# Antibody substitutions against a GntR-type domain protein

Target, an HTH gntR-type domain-containing protein from Actinomycetes: MEFNPTRPKWAQIAEDIRRRIESGEYPPNHLISEVKMEQEYNVARNTVRKVTAALRKDGLIVTTPGMGSFVAARET

Starting antibody Fv: VH: QVQLVQSGAEVKKPGASVKVSCKASGYTSTRRQIHWVRQAPGQGLEWMGYIYRGSGYTKYNEKFKGKATMTSDTSASTAYMELSSLRSDDTAVYYCARASVIAGAMKYWGQGTTVTVSS VL: DIVMTQSPSTLSASVGDRVTITCKASQSVKNGLAWYQQKPGKAPKLLISDSDKLASGVPSRFSGSGSGTEFTLTISSLQPDDFATYFCQQYRYSPATFGQGTKLEIK

Co-folded model of the target and the binder:
Amino acid sequence: MEFNPTRPKWAQIAEDIRRRIESGEYPPNHLISEVKMEQEYNVARNTVRKVTAALRKDGLIVTTPGMGSFVAARET
Amino acid sequence: QVQLVQSGAEVKKPGASVKVSCKASGYTSTRRQIHWVRQAPGQGLEWMGYIYRGSGYTKYNEKFKGKATMTSDTSASTAYMELSSLRSDDTAVYYCARASVIAGAMKYWGQGTTVTVSS
Amino acid sequence: DIVMTQSPSTLSASVGDRVTITCKASQSVKNGLAWYQQKPGKAPKLLISDSDKLASGVPSRFSGSGSGTEFTLTISSLQPDDFATYFCQQYRYSPATFGQGTKLEIK
Repeated sequence: MEFNPTRPKWAQIAEDIRRRIESGEYPPNHLISEVKMEQEYNVARNTVRKVTAALRKDGLIVTTPGMGSFVAARET
Repeated sequence: QVQLVQSGAEVKKPGASVKVSCKASGYTSTRRQIHWVRQAPGQGLEWMGYIYRGSGYTKYNEKFKGKATMTSDTSASTAYMELSSLRSDDTAVYYCARASVIAGAMKYWGQGTTVTVSS
Repeated sequence: DIVMTQSPSTLSASVGDRVTITCKASQSVKNGLAWYQQKPGKAPKLLISDSDKLASGVPSRFSGSGSGTEFTLTISSLQPDDFATYFCQQYRYSPATFGQGTKLEIK
């Protein structure tokens, strides 16, 4: 992914992950791996933590301590 | 159970602005997308965009960029849409609607807010 | 933008009839399609999501089918409460777009 230098990297990554969740590329219960994000986007751990914090604030992922973050179930 | 209650009808002159509110009530998370949809008199429905109330992240239909500004107040469970530089062709009913966290169909709708722009 | 075209624009039918309304997308939207019912002066009501999933509280006489570019809403036995305007909506691609509507008039 090529970053727009005028905007924070974490915000652009969050937009990309939102798009994948909304399109169904990342279905409910899909693991959102911090290690995979660091590698895929070539960013540091603290940037990834900002991404997951934003996604969690929007209810898009649920984090279980010791297990990771997962795409939230569809609301019925 | 879930209700979206919108602010009342508005009559405005060209050049003015208006801010429509959409308050969620009932038992649900306030972190869901709130969509805005307009319906001009005798016309179909147009999607204007959405806001995630938790983060304030917005996505606009390009047609309404510069016309509409979507904001939220999470503590009040309220989303807002401000329309600027009103023209007569902005006359419409404006709906807020809630989709699931994952993009999908809009299950819950506000009652609509009629905005009339006349000189 | 993806253009959603409904047919027919107006449909007259009798109570008990089987009714079909068609929605055509200008390009594939996969299963990202919803159907809504709207009565005069009221907000739209969701009938079908994901092309064929009946929304909770919607009578089973309503059904949806199709994928890709062509979708159908069917009412198996028309009731007096079903006179309304029906809209399809795609939400696979931004901006989300609606069909122009089908007015169902009951004889």

Antibody residues carry H: (heavy) or L: (light), and target residues have no prefix. Numbering runs sequentially along each chain.

The site includes a helical stretch from Glu15 to Ser23, a helix end and loop from Arg56 to Leu60, and the tail around Arg74 and Glu75. Initially, H:Gln33, H:Tyr50 and H:Tyr52 hydrogen-bond to Glu22, and H:Ser55 to Asp58. Salt bridges join H:Arg32 and H:Arg98 to Glu75, and L:Asp50 to Arg74.

All structures and binding changes here come from computation, not laboratory measurement. Each mutant is compared with the reference, the best design so far.

## H:Y52W/H:Y57Q/H:I102Y

Problem: What happens when two contact residues grow and another loses its ring?

Solution: The combination is predicted to be harmful. In the reference, H:Tyr52 lies against Arg18, Asp58 and Leu60, H:Tyr57 against Glu15 and Arg18, and H:Ile102 against Ile21. Larger rings may crowd these surfaces, but the mutant has no reliable pose to confirm this.

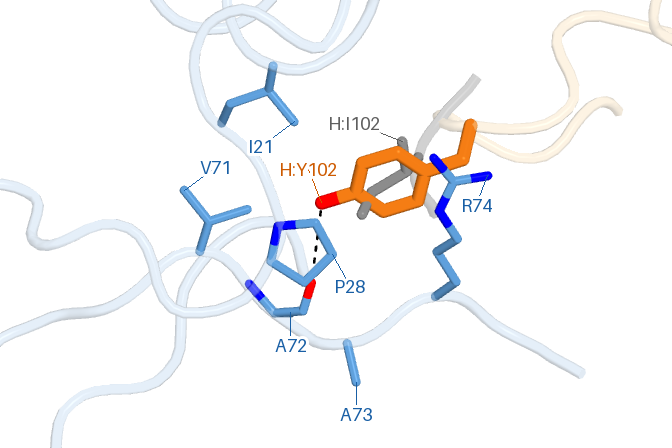
H:I102Y near Ile21 and Arg74, with the old side chain gray, the new one orange and target residues blue. Dashes in these pictures mark polar contacts in a single prediction; some don't hold up in repeat predictions, and the text doesn't count them.

## H:R31S/H:S55R

Problem: Can arginine and serine trade places between CDR-H1 and CDR-H2?

Solution: The exchange is predicted to be damaging. H:Arg31 rests on Asp58 and Gly59, while H:Ser55 hydrogen-bonds to Asp58. The mutant cannot be placed confidently. Arginine complements aspartate in charge, but may be too long for H:55.

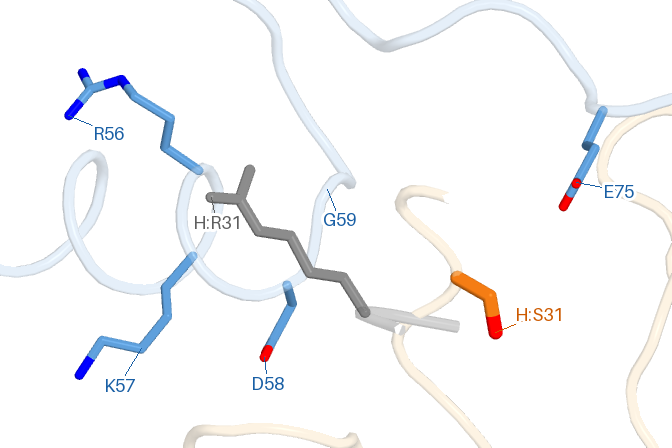
H:R31S overlaid on the reference pose, near Asp58 and Gly59.

## H:R31F/H:Y52N/H:A103L

Problem: How do two hydrophobic replacements fare alongside asparagine at H:52?

Solution: Together they are predicted to be harmful. Asparagine probably cannot span Glu22 and Asp58 as H:Tyr52 does, and leucine adds nonpolar bulk where H:Ala103 meets Glu22. Without a dependable pose, both explanations are tentative.

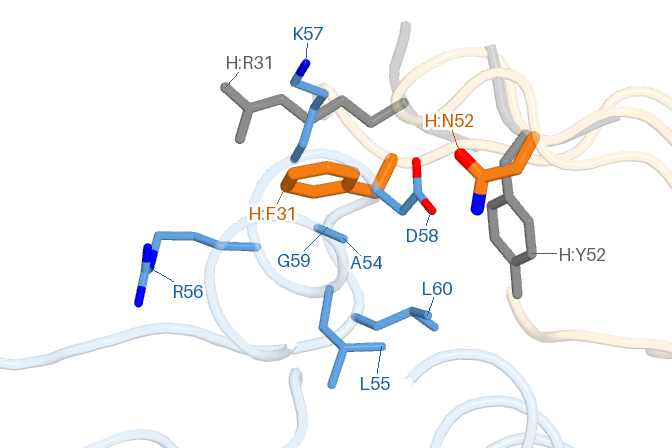
H:Y52N and H:R31F on the reference pose, beside Ala54 through Leu60.

## H:Y52R/H:G104M

Problem: Does arginine suit H:52 when methionine enters CDR-H3?

Solution: This pair is predicted to be damaging, so the start remains the reference. Arginine brings positive charge near Glu22 and Asp58 but gives up the tyrosine ring. H:Gly104 has no stable target contact, so methionine might act through loop shape. The new contacts are uncertain.

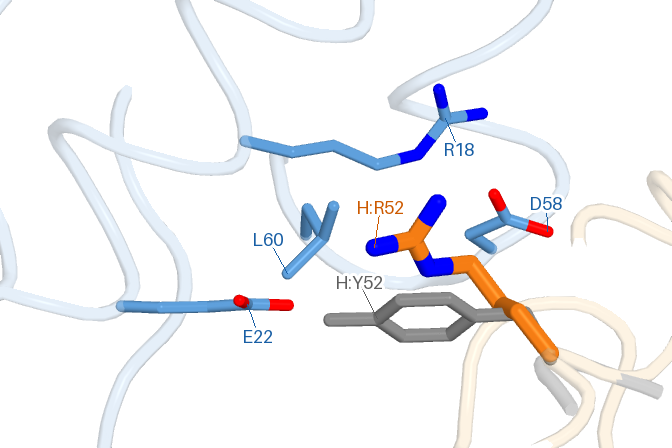
H:Y52R on the reference pose, among Arg18, Glu22, Asp58 and Leu60.

## H:S100G/L:A96Y

Problem: What follows from trimming a CDR-H3 serine and adding a CDR-L3 tyrosine?

Solution: The mutant is predicted to be helpful and becomes the reference. Where L:Ala96 has no lasting contact, tyrosine hydrogen-bonds to Glu22, its ring carrying a donor out to the carboxylate. H:100 only grazes the tail, before and after.

The pose shifts: H:Ser55 meets Lys57, H:Val101 meets Gly59 and L:Arg92 meets Ser23. H:Tyr52 loses its Glu22 bond and Arg18 contact, and H:Arg32 its packing against Glu75. The new bond plausibly contributes, though neither substitution is tested alone.

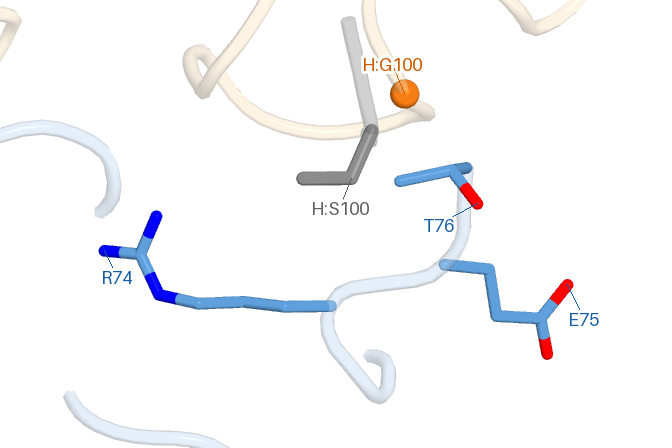
H:S100G beside Arg74, Glu75 and Thr76.

## H:Y52N/L:Y96A

Problem: Can smaller residues replace these two tyrosines?

Solution: The change is predicted to be severely damaging. It removes the ring resting on Asp58 and a hydroxyl bonded to Glu22, and no trustworthy pose emerges. Weakening both patches at once may explain the size of the loss.

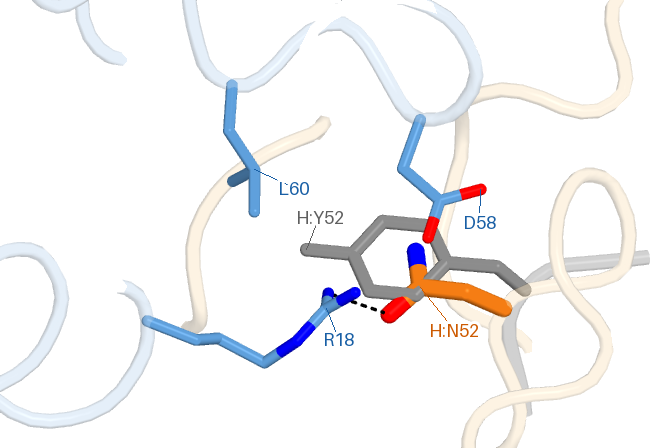
H:Y52N near Arg18, Asp58 and Leu60.

## H:R31K/L:G32L/L:P95G

Problem: What do lysine in CDR-H1, leucine in CDR-L1 and glycine in CDR-L3 do together?

Solution: They are predicted to be advantageous, and all carry forward. L:Leu32 reaches Ser23, which glycine does not, perhaps extending the packed surface. H:Lys31 still touches Asp58 but lacks arginine's Gly59 contact and hydrogen bond to the Lys57 backbone. L:95 stays off the target.

Elsewhere, L:Tyr93 leaves Ser23, and L:Arg92 no longer sits close to Arg74, possibly easing repulsion between positive charges.

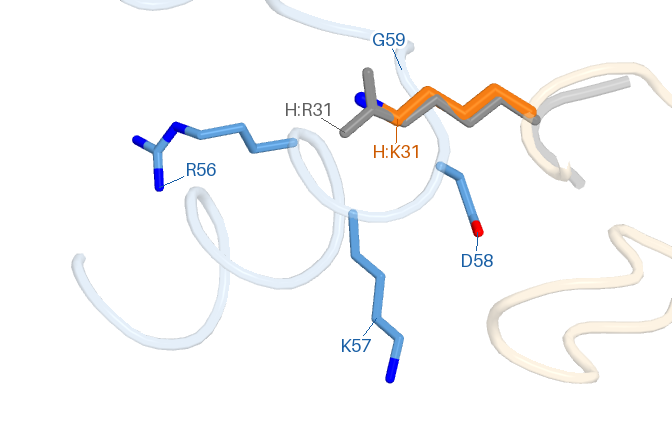
H:R31K beside Arg56 through Gly59.

## H:R32Q/L:Y91F/L:Y96P

Problem: How does the interface respond to losing a charge and two hydroxyls?

Solution: These substitutions are predicted to be very harmful. Neutral H:Gln32 merely brushes Glu75, ending the salt bridge, and L:Pro96 cannot donate a hydrogen bond to Glu22. L:91 remains a marginal contact.

H:Lys59 also loses its salt bridge to Glu22, and H:Ser55 leaves Lys57. Added contacts with Leu60 and Asp58 apparently cannot offset depriving both glutamates of partners.

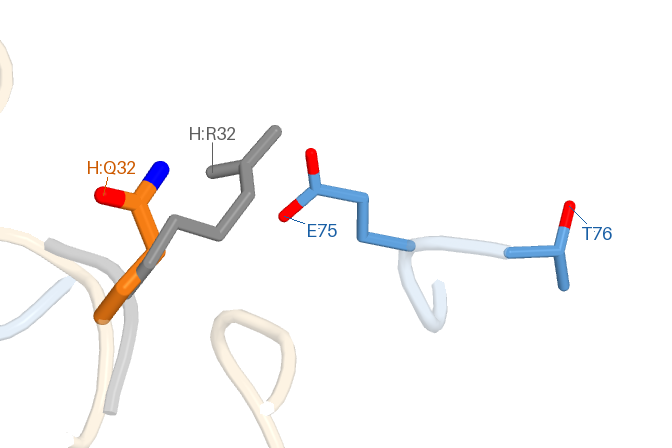
H:R32Q near Glu75 and Thr76.

## H:S55A/L:Y91I

Problem: Are aliphatic side chains tolerated at these positions?

Solution: The pair is predicted to be highly damaging. Alanine lacks the hydroxyl that H:Ser55 offers Asp58. L:Tyr91 only skims Glu22, although its ring might support neighboring loops. The mutant's placement is too uncertain to separate these possibilities.

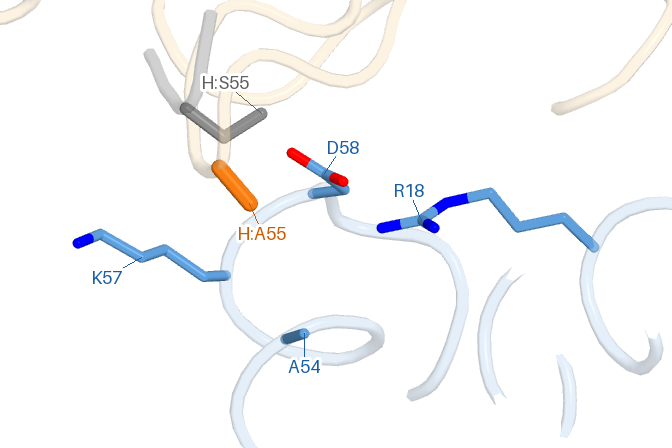
H:S55A near Lys57 and Asp58.

## H:K31P/H:S55L

Problem: What if proline and leucine flank Asp58?

Solution: This mutant is predicted to be strongly harmful. H:Lys31 and H:Ser55 both contact Asp58, and their replacements offer it neither positive charge nor a side-chain donor. Proline may also distort CDR-H1, but no reliable complex is available to check.

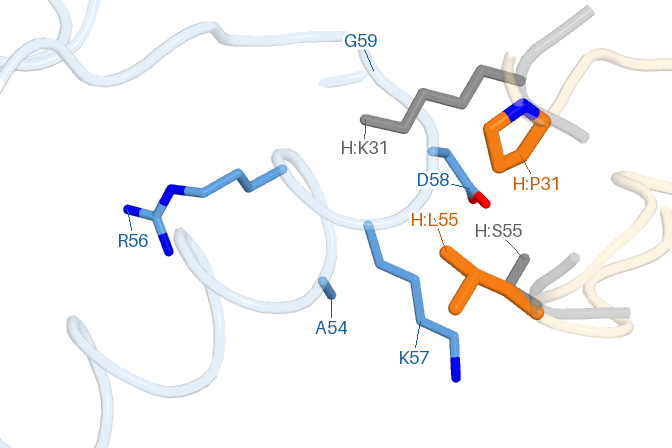
H:K31P and H:S55L overlaid on the reference pose, around Lys57 and Asp58.

## H:Y52N/H:I102V

Problem: What is the effect of shortening two packing residues?

Solution: It is predicted to be severely harmful. H:Tyr52 covers Asp58, while H:Ile102 now nestles among Ile21, Glu22 and Arg74. Shorter side chains may leave gaps, though the new pose is unresolved. Every mutant containing H:Y52N fares poorly, so valine's own effect is unclear.

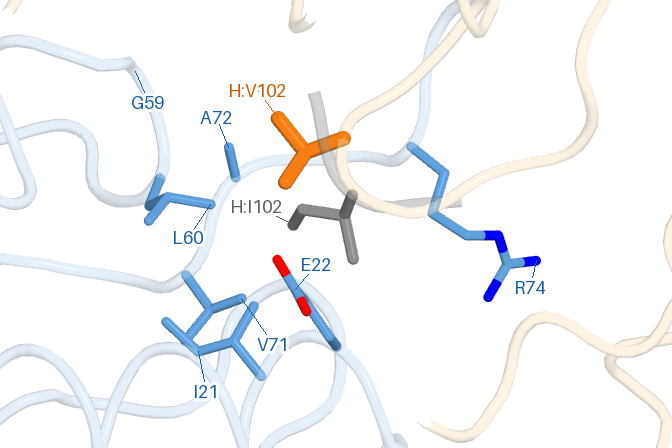
H:I102V on the reference pose, near Ile21, Glu22 and Arg74.

## H:R32K/H:Y50I/L:D50K

Problem: How do a conservative swap, a ring removal and a charge reversal combine?

Solution: The result is predicted to be very damaging. H:Lys32 keeps the charge but not the Glu75 salt bridge, suggesting that arginine's reach matters. H:Ile50 loses tyrosine's packing and hydrogen bond with Glu22. Neither residue at L:50 has a steady contact here.

The antibody shifts, restoring the H:Tyr52 bond to Glu22 but separating H:Lys59 from Glu22, H:Ser55 from Lys57 and H:Val101 from Gly59.

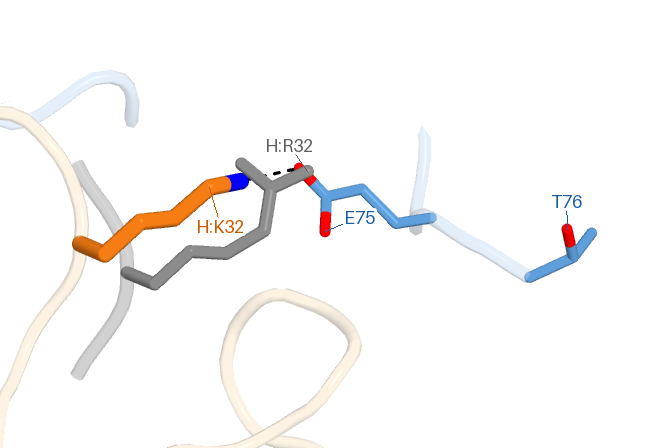
H:R32K beside Glu75 and Thr76.

## H:K31N/H:Q33L

Problem: Does CDR-H1 accept asparagine and leucine here?

Solution: The two are predicted to be highly harmful. Leucine cannot reproduce the H:Gln33 hydrogen bond to Glu22, and asparagine is shorter than the lysine touching Asp58. Both acids may lose partners, although the modelled arrangement is unreliable.

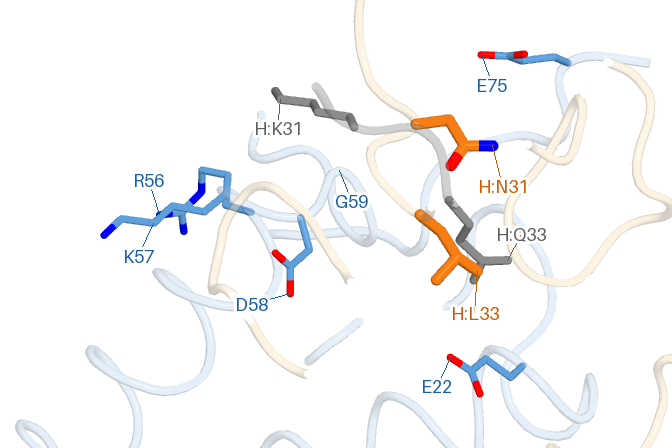
H:K31N and H:Q33L with Glu22, Asp58 and Gly59.

## H:S55R/L:Y96H

Problem: Can other hydrogen-bond donors stand in for these hydroxyls?

Solution: The replacements are predicted to be strongly damaging. Histidine may fall short of Glu22, which L:Tyr96 reaches, while arginine may crowd the space H:Ser55 occupies beside Lys57 and Asp58. No convincing pose is found.

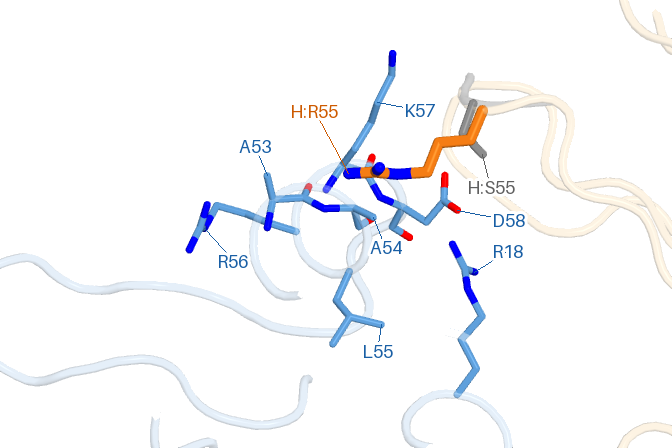
H:S55R on the reference pose, near Ala54, Lys57 and Asp58.

## H:G54S/L:G95P

Problem: What happens when CDR-H2 gains a serine and L:95 returns to proline?

Solution: This pair is predicted to be helpful and becomes the reference. H:Gly54 hardly touches Lys57, whereas serine hydrogen-bonds to Asp58. H:Ser55 regains a backbone bond to Asp58, and L:Tyr93 returns to Ser23. Fuller bonding around Asp58 is a likely cause, although L:Pro95, itself off the target, might help by shaping its loop.

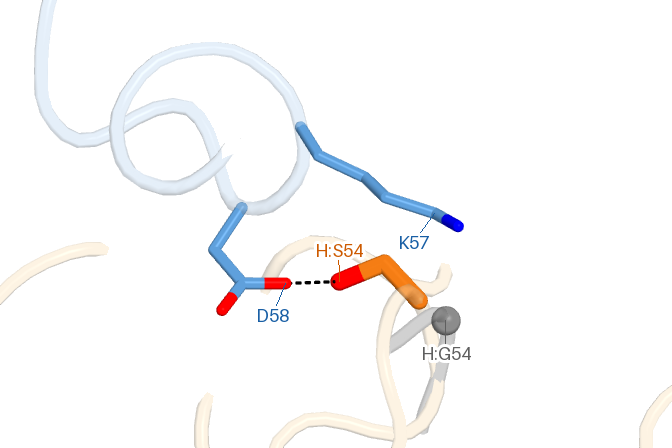
H:G54S beside Lys57 and Asp58.

## The design carrying H:R31K/H:G54S/H:S100G/L:G32L/L:A96Y

Best design overall: VH: QVQLVQSGAEVKKPGASVKVSCKASGYTSTKRQIHWVRQAPGQGLEWMGYIYRSSGYTKYNEKFKGKATMTSDTSASTAYMELSSLRSDDTAVYYCARAGVIAGAMKYWGQGTTVTVSS VL: DIVMTQSPSTLSASVGDRVTITCKASQSVKNLLAWYQQKPGKAPKLLISDSDKLASGVPSRFSGSGSGTEFTLTISSLQPDDFATYFCQQYRYSPYTFGQGTKLEIK

It is predicted to be far better than the start, with moderate confidence in its interface.

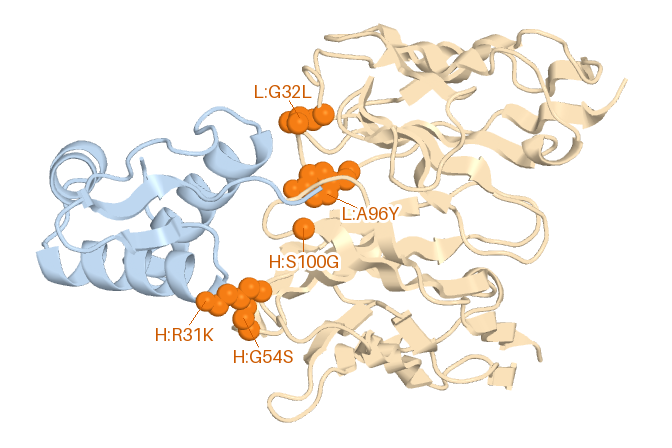
The final complex, with the target pale blue, the antibody pale orange and side chains differing from the start as orange spheres.

## What this target wants

Because substitutions always come in groups, preferences at single positions are inferences. The predictions favor well-placed donors around the target's acids. Glu22 takes hydrogen bonds from H:Tyr50 and L:Tyr96, plus a salt bridge from H:Lys59. Asp58 suits small hydroxyl side chains at H:54 and H:55, flanked by H:Tyr52 and H:Lys31. Glu75 pairs with arginine at H:32.

They also favor aliphatic packing alongside: H:Val101 against Gly59 and Leu60, H:Ile102 against Ile21, and L:Leu32 against Ser23 and Arg74.

They disfavor combinations that replace H:Tyr52, put bulky or nonpolar residues at H:55, shorten H:Arg32, or remove donors at H:33, H:50 or L:96. Complementary charge alone appears insufficient without the length and shape to fit.